Our target was a DUF2203 family protein from a SAR202 cluster bacterium, possibly just one domain of it. The site was a mostly helical surface with a short strand and loop beside it, and the binder was a nanobody. Every structure and change in binding described here came from computation, with nothing measured at the bench.

The target's sequence: MFTLDGAQNLIPFLKEICSSISPLRNKVKDLNVEIKTLQIRMQGNGGAASHNHLDKLNSDLKSTVTKINEKISDIEAKGIIIKSIDPGLFDFEYVKDGREVYLCWKEGEDNIAYWHEKDTGFAGREKL

The starting nanobody: QVQLQESGGGLVQAGGSLRLSCAASGSFFWLYMMGWYRQAPGKQRELVAAINSDGTAVYANSVKGRFTISRDNAANTVYLQMNSLKPEDTAVYYCNVRTLGAGGSIKDYWGQGTQVTVSS

Residues are numbered sequentially along each chain, without an antibody numbering scheme. On the target, one helical stretch of the site ran from Arg25 to Gln43, another from Leu61 to Glu76, and the strand and loop from Ile82 to Asp86. The nanobody met them with all three CDR loops and some of its framework.

## Design 1: Y32P

We began with Y32P in CDR1, which was predicted to destabilize the complex severely. The binder's Tyr32 had rested against the target's Val28, and with proline there, no reliable binding pose emerged. Proline removes the aromatic ring and constrains the backbone, so either lost packing or a distorted loop could have been responsible.

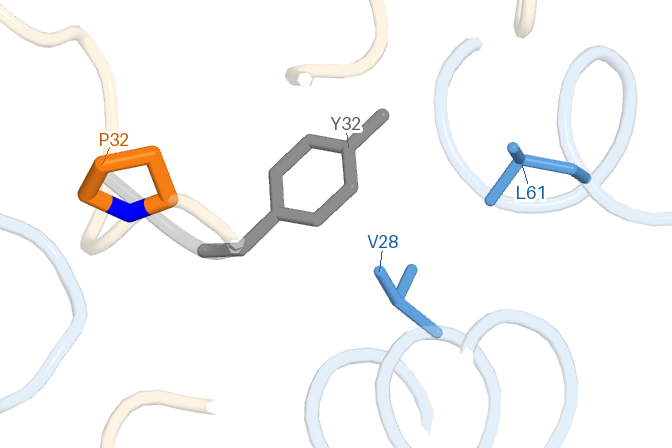
Y32P near target Val28 and Leu61, with the variant laid onto the earlier pose, the old side chain gray, the new one orange and target residues blue. Here and below, any dashes link polar atoms that lie close in one sampled model; a bond that most other predictions lack is treated as absent in the text.

## Design 2: A50L

With A50L in CDR2, modelled binding was badly compromised. The binder's Ala50 had sat against the target's Lys36, and the leucine variant could not be placed with confidence. Several other binder side chains gathered around that lysine, so there was probably little room for a larger one.

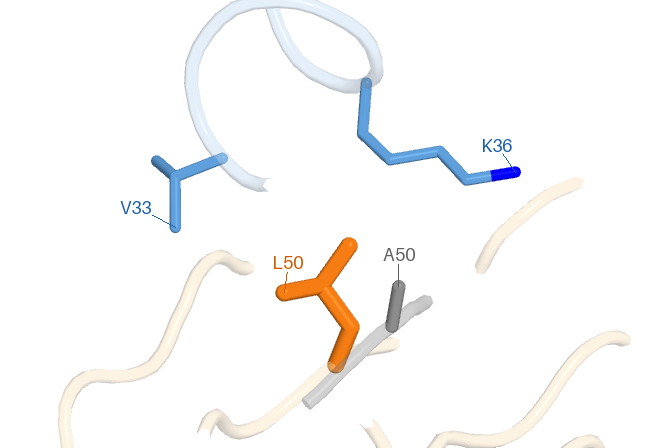
A50L beside target Val33 and Lys36.

## Design 3: M33R

The design carrying M33R in CDR1 was expected to fall far short of the starting nanobody. The binder's Met33 had lain against the target's Asn32 and Lys36, whereas arginine left the pose uncertain. Methionine can nestle along a lysine's hydrocarbon stem, while arginine would bring a positive charge close to another, a plausible source of trouble.

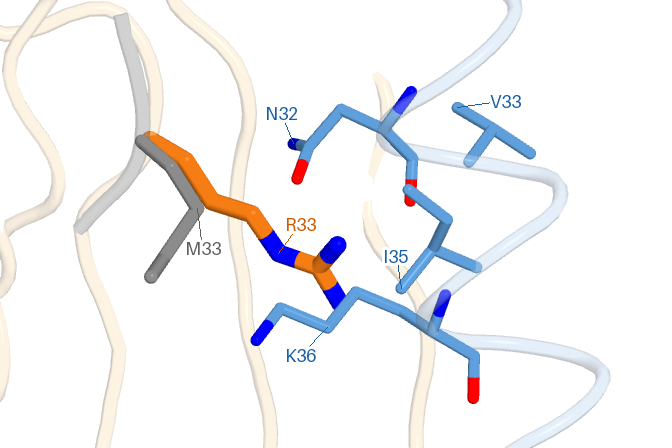
M33R, laid onto the earlier pose, with target Asn32, Val33, Ile35 and Lys36.

## Design 4: D54Q

For D54Q in CDR2, the prediction was a large decrease in binding. The binder's Asp54 had touched the target's Lys29, and glutamine yielded no convincing arrangement of the pair. I would infer that a short, negative side chain suited this positive neighborhood better than a longer, neutral one.

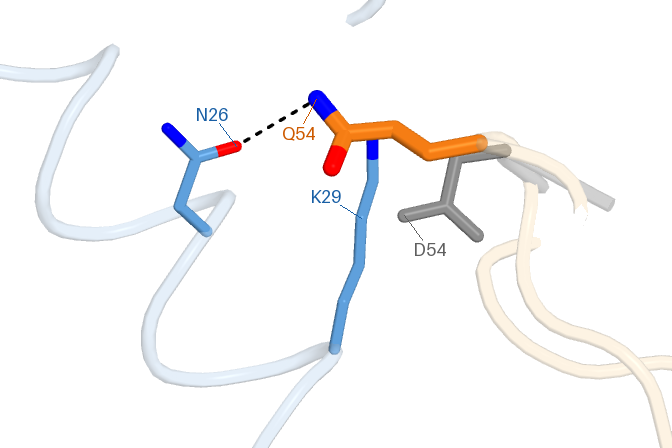
D54Q near target Asn26 and Lys29.

## Design 5: F29N

When the binder carried F29N in CDR1, its predicted affinity fell steeply. Its Phe29 had packed against the target's Ile72 and Ile82 and formed a backbone-to-backbone hydrogen bond with Ile85. With asparagine, the complex had no dependable pose. A small polar amide was presumably a poor substitute for a ring among isoleucines.

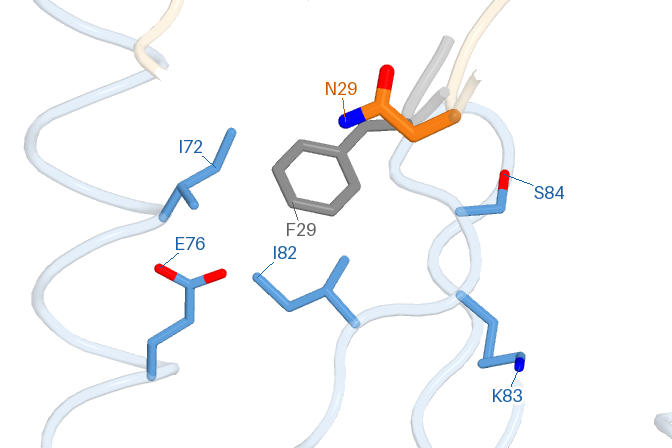
F29N with target Ile72, Glu76, Ile82, Lys83 and Ser84.

## Design 6: F28L

Next door, F28L left the modelled complex about as stable as before. The binder's Phe28 had only grazed the target's Lys83, and leucine did likewise, so there seemed to be little to lose or gain. The starting nanobody remained the best design so far.

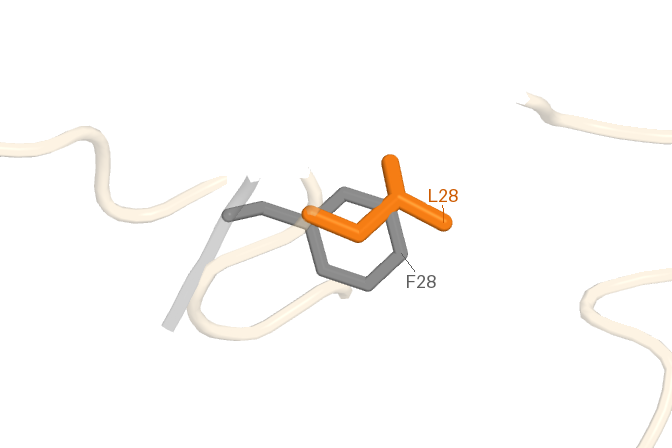
F28L, with no target residue close enough to be drawn.

## Design 7: Y59Q

With Y59Q in CDR2, predicted binding was essentially untouched. Tyrosine and glutamine both just brushed the target's Ile40. Elsewhere, the binder's Thr56 came to rest on the target's Val33, without evident benefit, and the mutation was not kept.

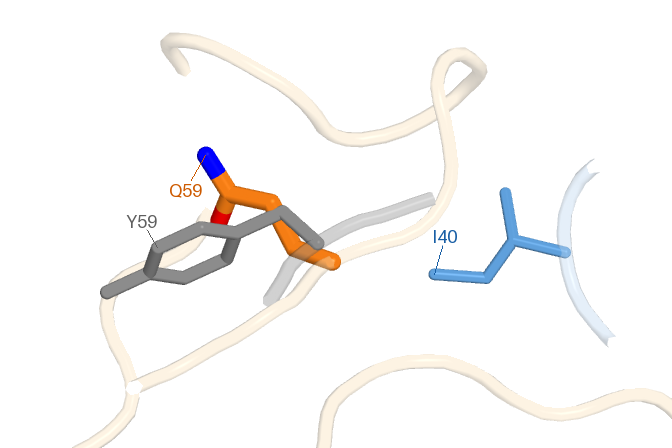
Y59Q beside target Ile40.

## Design 8: W30S

The design with W30S in CDR1 was predicted to underperform the best design so far by a wide margin. The binder's Trp30 had spread across the target's Arg25, Val28, Lys29, Ile85 and Asp86, hydrogen bonding to that aspartate. With serine, no trustworthy pose was found. It was probably far too small to span helix and loop as the ring had.

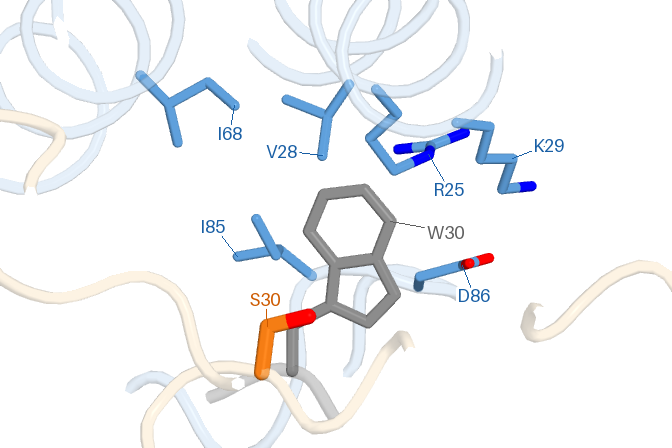
W30S, laid onto the earlier pose, with target Arg25, Val28, Lys29, Ile68, Ile85 and Asp86.

## Design 9: N52T

For N52T in CDR2, computed binding increased. The binder's Asn52 had leaned on the target's Lys29 and hydrogen bonded to its backbone and to Asn32. Threonine kept only the packing, but other binder residues gained: Asp54 formed a salt bridge with Lys29, Thr56 settled on Val33, and Arg98 in CDR3 hydrogen bonded to Asn32.

The compact, branched threonine may have let its neighbors fit better, which shows why a mutation should be judged across the whole interface. N52T was carried forward in the new best design so far.

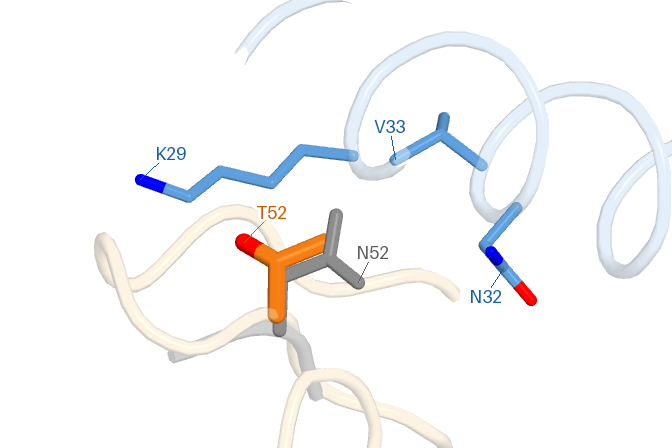
N52T with target Lys29, Asn32 and Val33.

## Design 10: Y59L

When Y59L was added to that design, predicted affinity held steady. Leucine, like tyrosine, made only glancing contact with the target's Ile40. Since neither a polar nor a greasy replacement had mattered, this position looked peripheral, and tyrosine stayed.

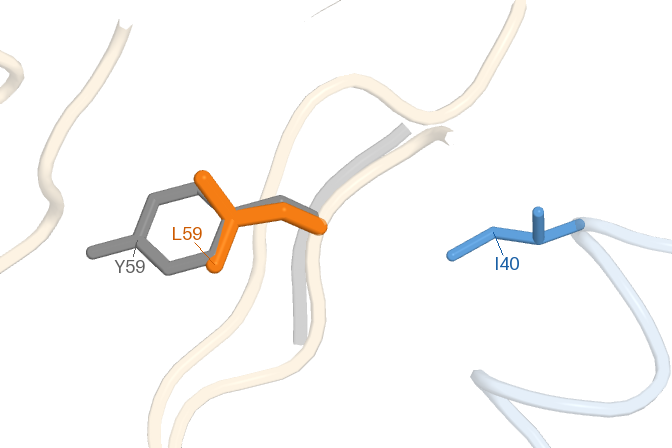
Y59L beside target Ile40.

## Design 11: W30N

W30N greatly destabilized the modelled complex. Asparagine preserved the hydrogen bond to the target's Asp86 but gave up the tryptophan's broad packing. The binder's Tyr32 also lost its packing against the target's Asn32, as did Thr52 and Asp54 against Lys29. Apparently the hydrogen bond could not compensate for the missing ring.

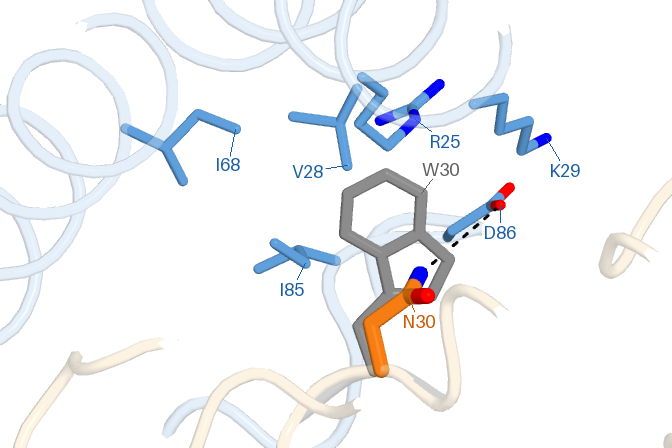
W30N with target Arg25, Val28, Lys29, Ile68, Ile85 and Asp86.

## Design 12: D54R

With D54R, binding was expected to suffer heavily. The binder's arginine still lay against the target's Lys29 and found a hydrogen bond to Asn26, but the salt bridge gave way to neighboring positive charges. Repulsion probably contributed, although neutral glutamine had also fared badly, suggesting that aspartate's negative charge or short length mattered in itself.

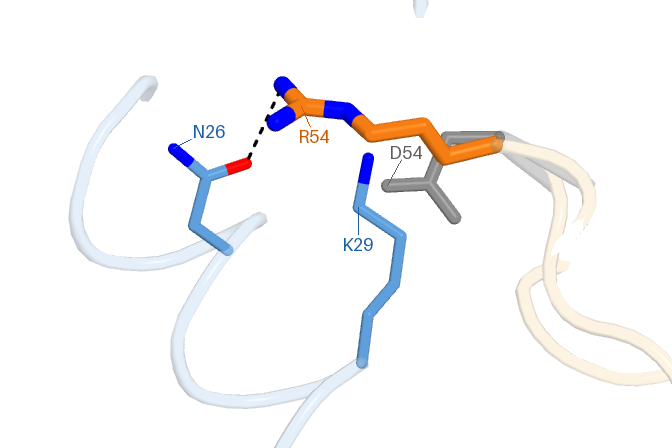
D54R near target Asn26 and Lys29.

## Design 13: I106V

The design carrying I106V in CDR3 tracked the best design so far closely in predicted binding. The binder's Ile106 had touched the target's Leu61 and Val65, while the shorter valine reached only Val65. The Leu61 contact thus appeared dispensable, though nothing was gained and isoleucine was retained.

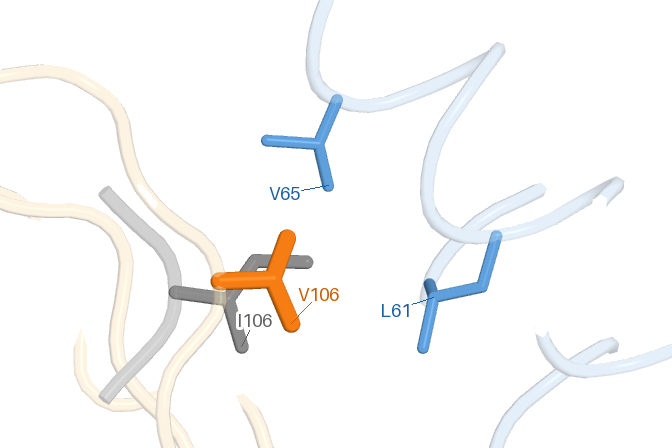
I106V with target Leu61 and Val65.

## Design 14: G104R

For G104R, also in CDR3, the prediction was an increase in binding. The binder's Gly104 had offered only a backbone hydrogen bond to the target's Asn69. Arginine kept it, packed along Asn69 and Ser73, hydrogen bonded to Ser73 and formed a salt bridge with Glu76.

Arginine had fared poorly beside the target's lysines, but here its long side chain could reach an opposite charge, which likely helped. G104R joined N52T in the best design so far.

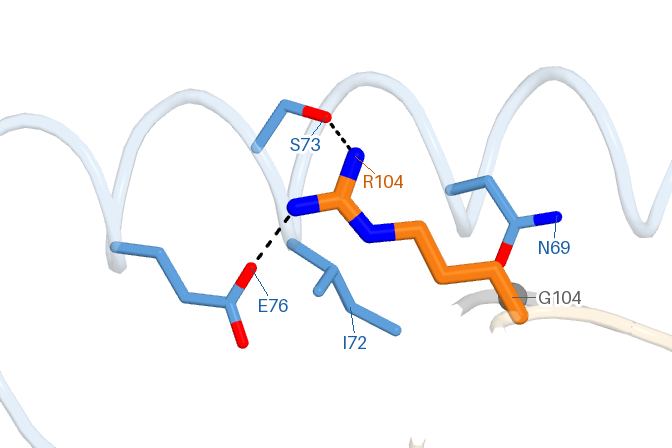
G104R with target Asn69, Ile72, Ser73 and Glu76.

## Design 15: F29Q

When the binder carried F29Q, its computed affinity dropped sharply. Phe29 had by now been packing against the target's Ile72, Ile82 and Ile85. Glutamine only skimmed these and Ser84, the backbone hydrogen bond to Ile85 disappeared, and the binder's Arg104 lost its packing on Ser73. As with asparagine, an amide seemed ill suited to this hydrophobic patch.

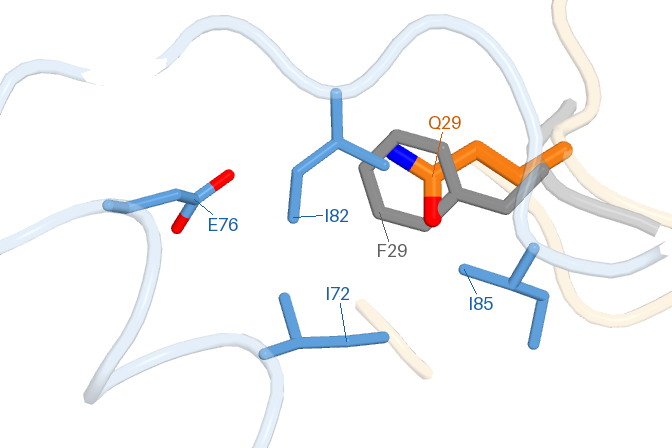
F29Q with target Ile72, Glu76, Ile82 and Ile85.

## Design 16: I106W

I106W was predicted to destabilize the complex. The binder's tryptophan touched the target's Leu61 but lost Val65, the reverse of what valine had done. That suggested Val65 was the more useful partner, or that the bulky ring fitted awkwardly against the helix.

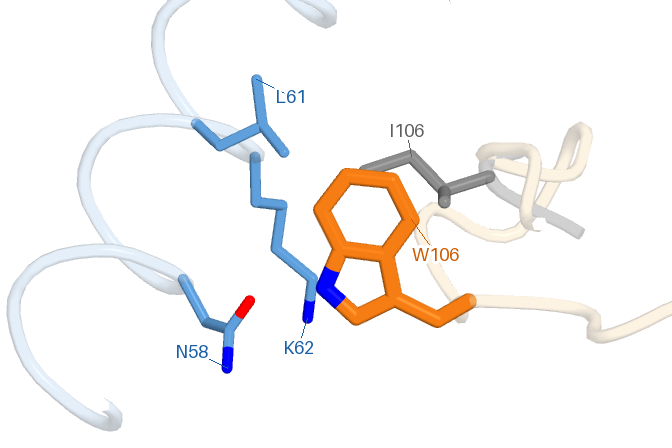
I106W with target Asn58, Leu61 and Lys62, the old binder laid onto the new pose.

## Design 17: W30F

With W30F, modelled binding was about the same. Phenylalanine covered the same target residues as tryptophan, without the hydrogen bond to Asp86. The binder's Ser53 gained a hydrogen bond to the target's Lys29, while Asp54 lost its packing and salt bridge there, and Arg104 its packing on Ser73.

Set beside serine and asparagine, this pointed to the ring's packing as the important feature. It also cautioned against treating the Asp54 salt bridge as indispensable. Tryptophan was kept.

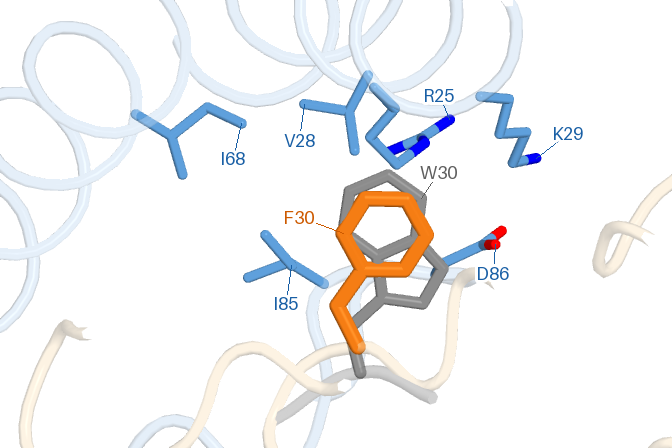
W30F with target Arg25, Val28, Lys29, Ile68, Ile85 and Asp86.

## Design 18: F29G

The design with F29G was expected to bind less well than the best design so far. Glycine made no lasting contact with the target, leaving the isoleucines without the binder's ring, and the binder's Arg98 ended up near the like charge of the target's Lys36. The loss was milder than with either amide, a difference the contacts did not explain.

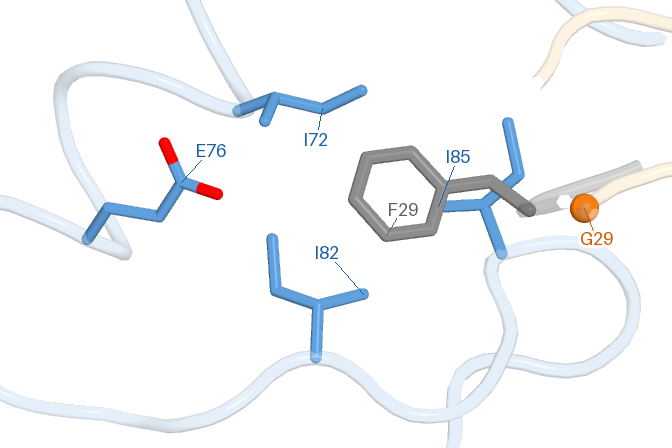
F29G with target Ile72, Glu76, Ile82 and Ile85.

## The overall best design

The best design overall carried N52T/G104R. It was predicted to bind far better than the starting nanobody, and its interface was modelled with confidence.

Its sequence: QVQLQESGGGLVQAGGSLRLSCAASGSFFWLYMMGWYRQAPGKQRELVAAITSDGTAVYANSVKGRFTISRDNAANTVYLQMNSLKPEDTAVYYCNVRTLGAGRSIKDYWGQGTQVTVSS

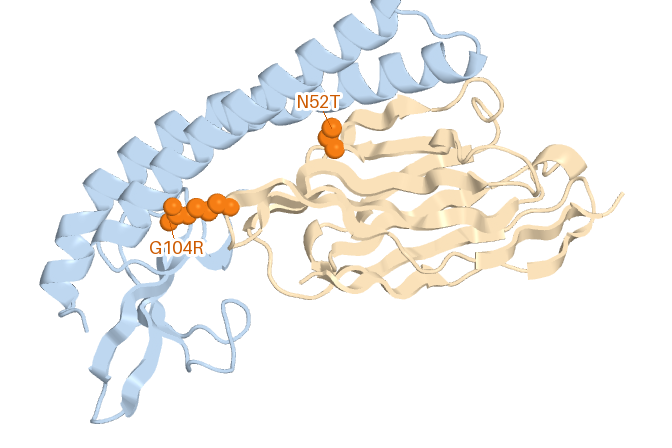
The whole final complex, with the target pale blue, the binder pale orange and the side chains changed by N52T/G104R as orange spheres.

So what did this target want? In CDR1, the predictions favored aromatic side chains: the binder's Phe29 against the target's Ile72, Ile82 and Ile85, and tryptophan or phenylalanine at position 30, spanning the helix around Val28 and the loop at Ile85 and Asp86. Polar replacements were costly at both, as was glycine at 29.

Along the target's helix from Val28 to Lys36, they favored keeping the binder's Tyr32, Met33 and small Ala50, with threonine at 52 and aspartate at 54 facing Lys29. The things to avoid were proline at 32, leucine's bulk at 50, glutamine at 54, and arginine at 33 or 54, beside the target's lysines.

In CDR3, they favored arginine at 104, reaching the target's Ser73 and Glu76, and a modest branched hydrophobic side chain at 106, against Val65, in preference to tryptophan. Binder positions 28 and 59 tolerated the changes tried. The framework contacts with the target's Lys36, Ile40 and Gln43 were never probed by mutation, so their importance remained open.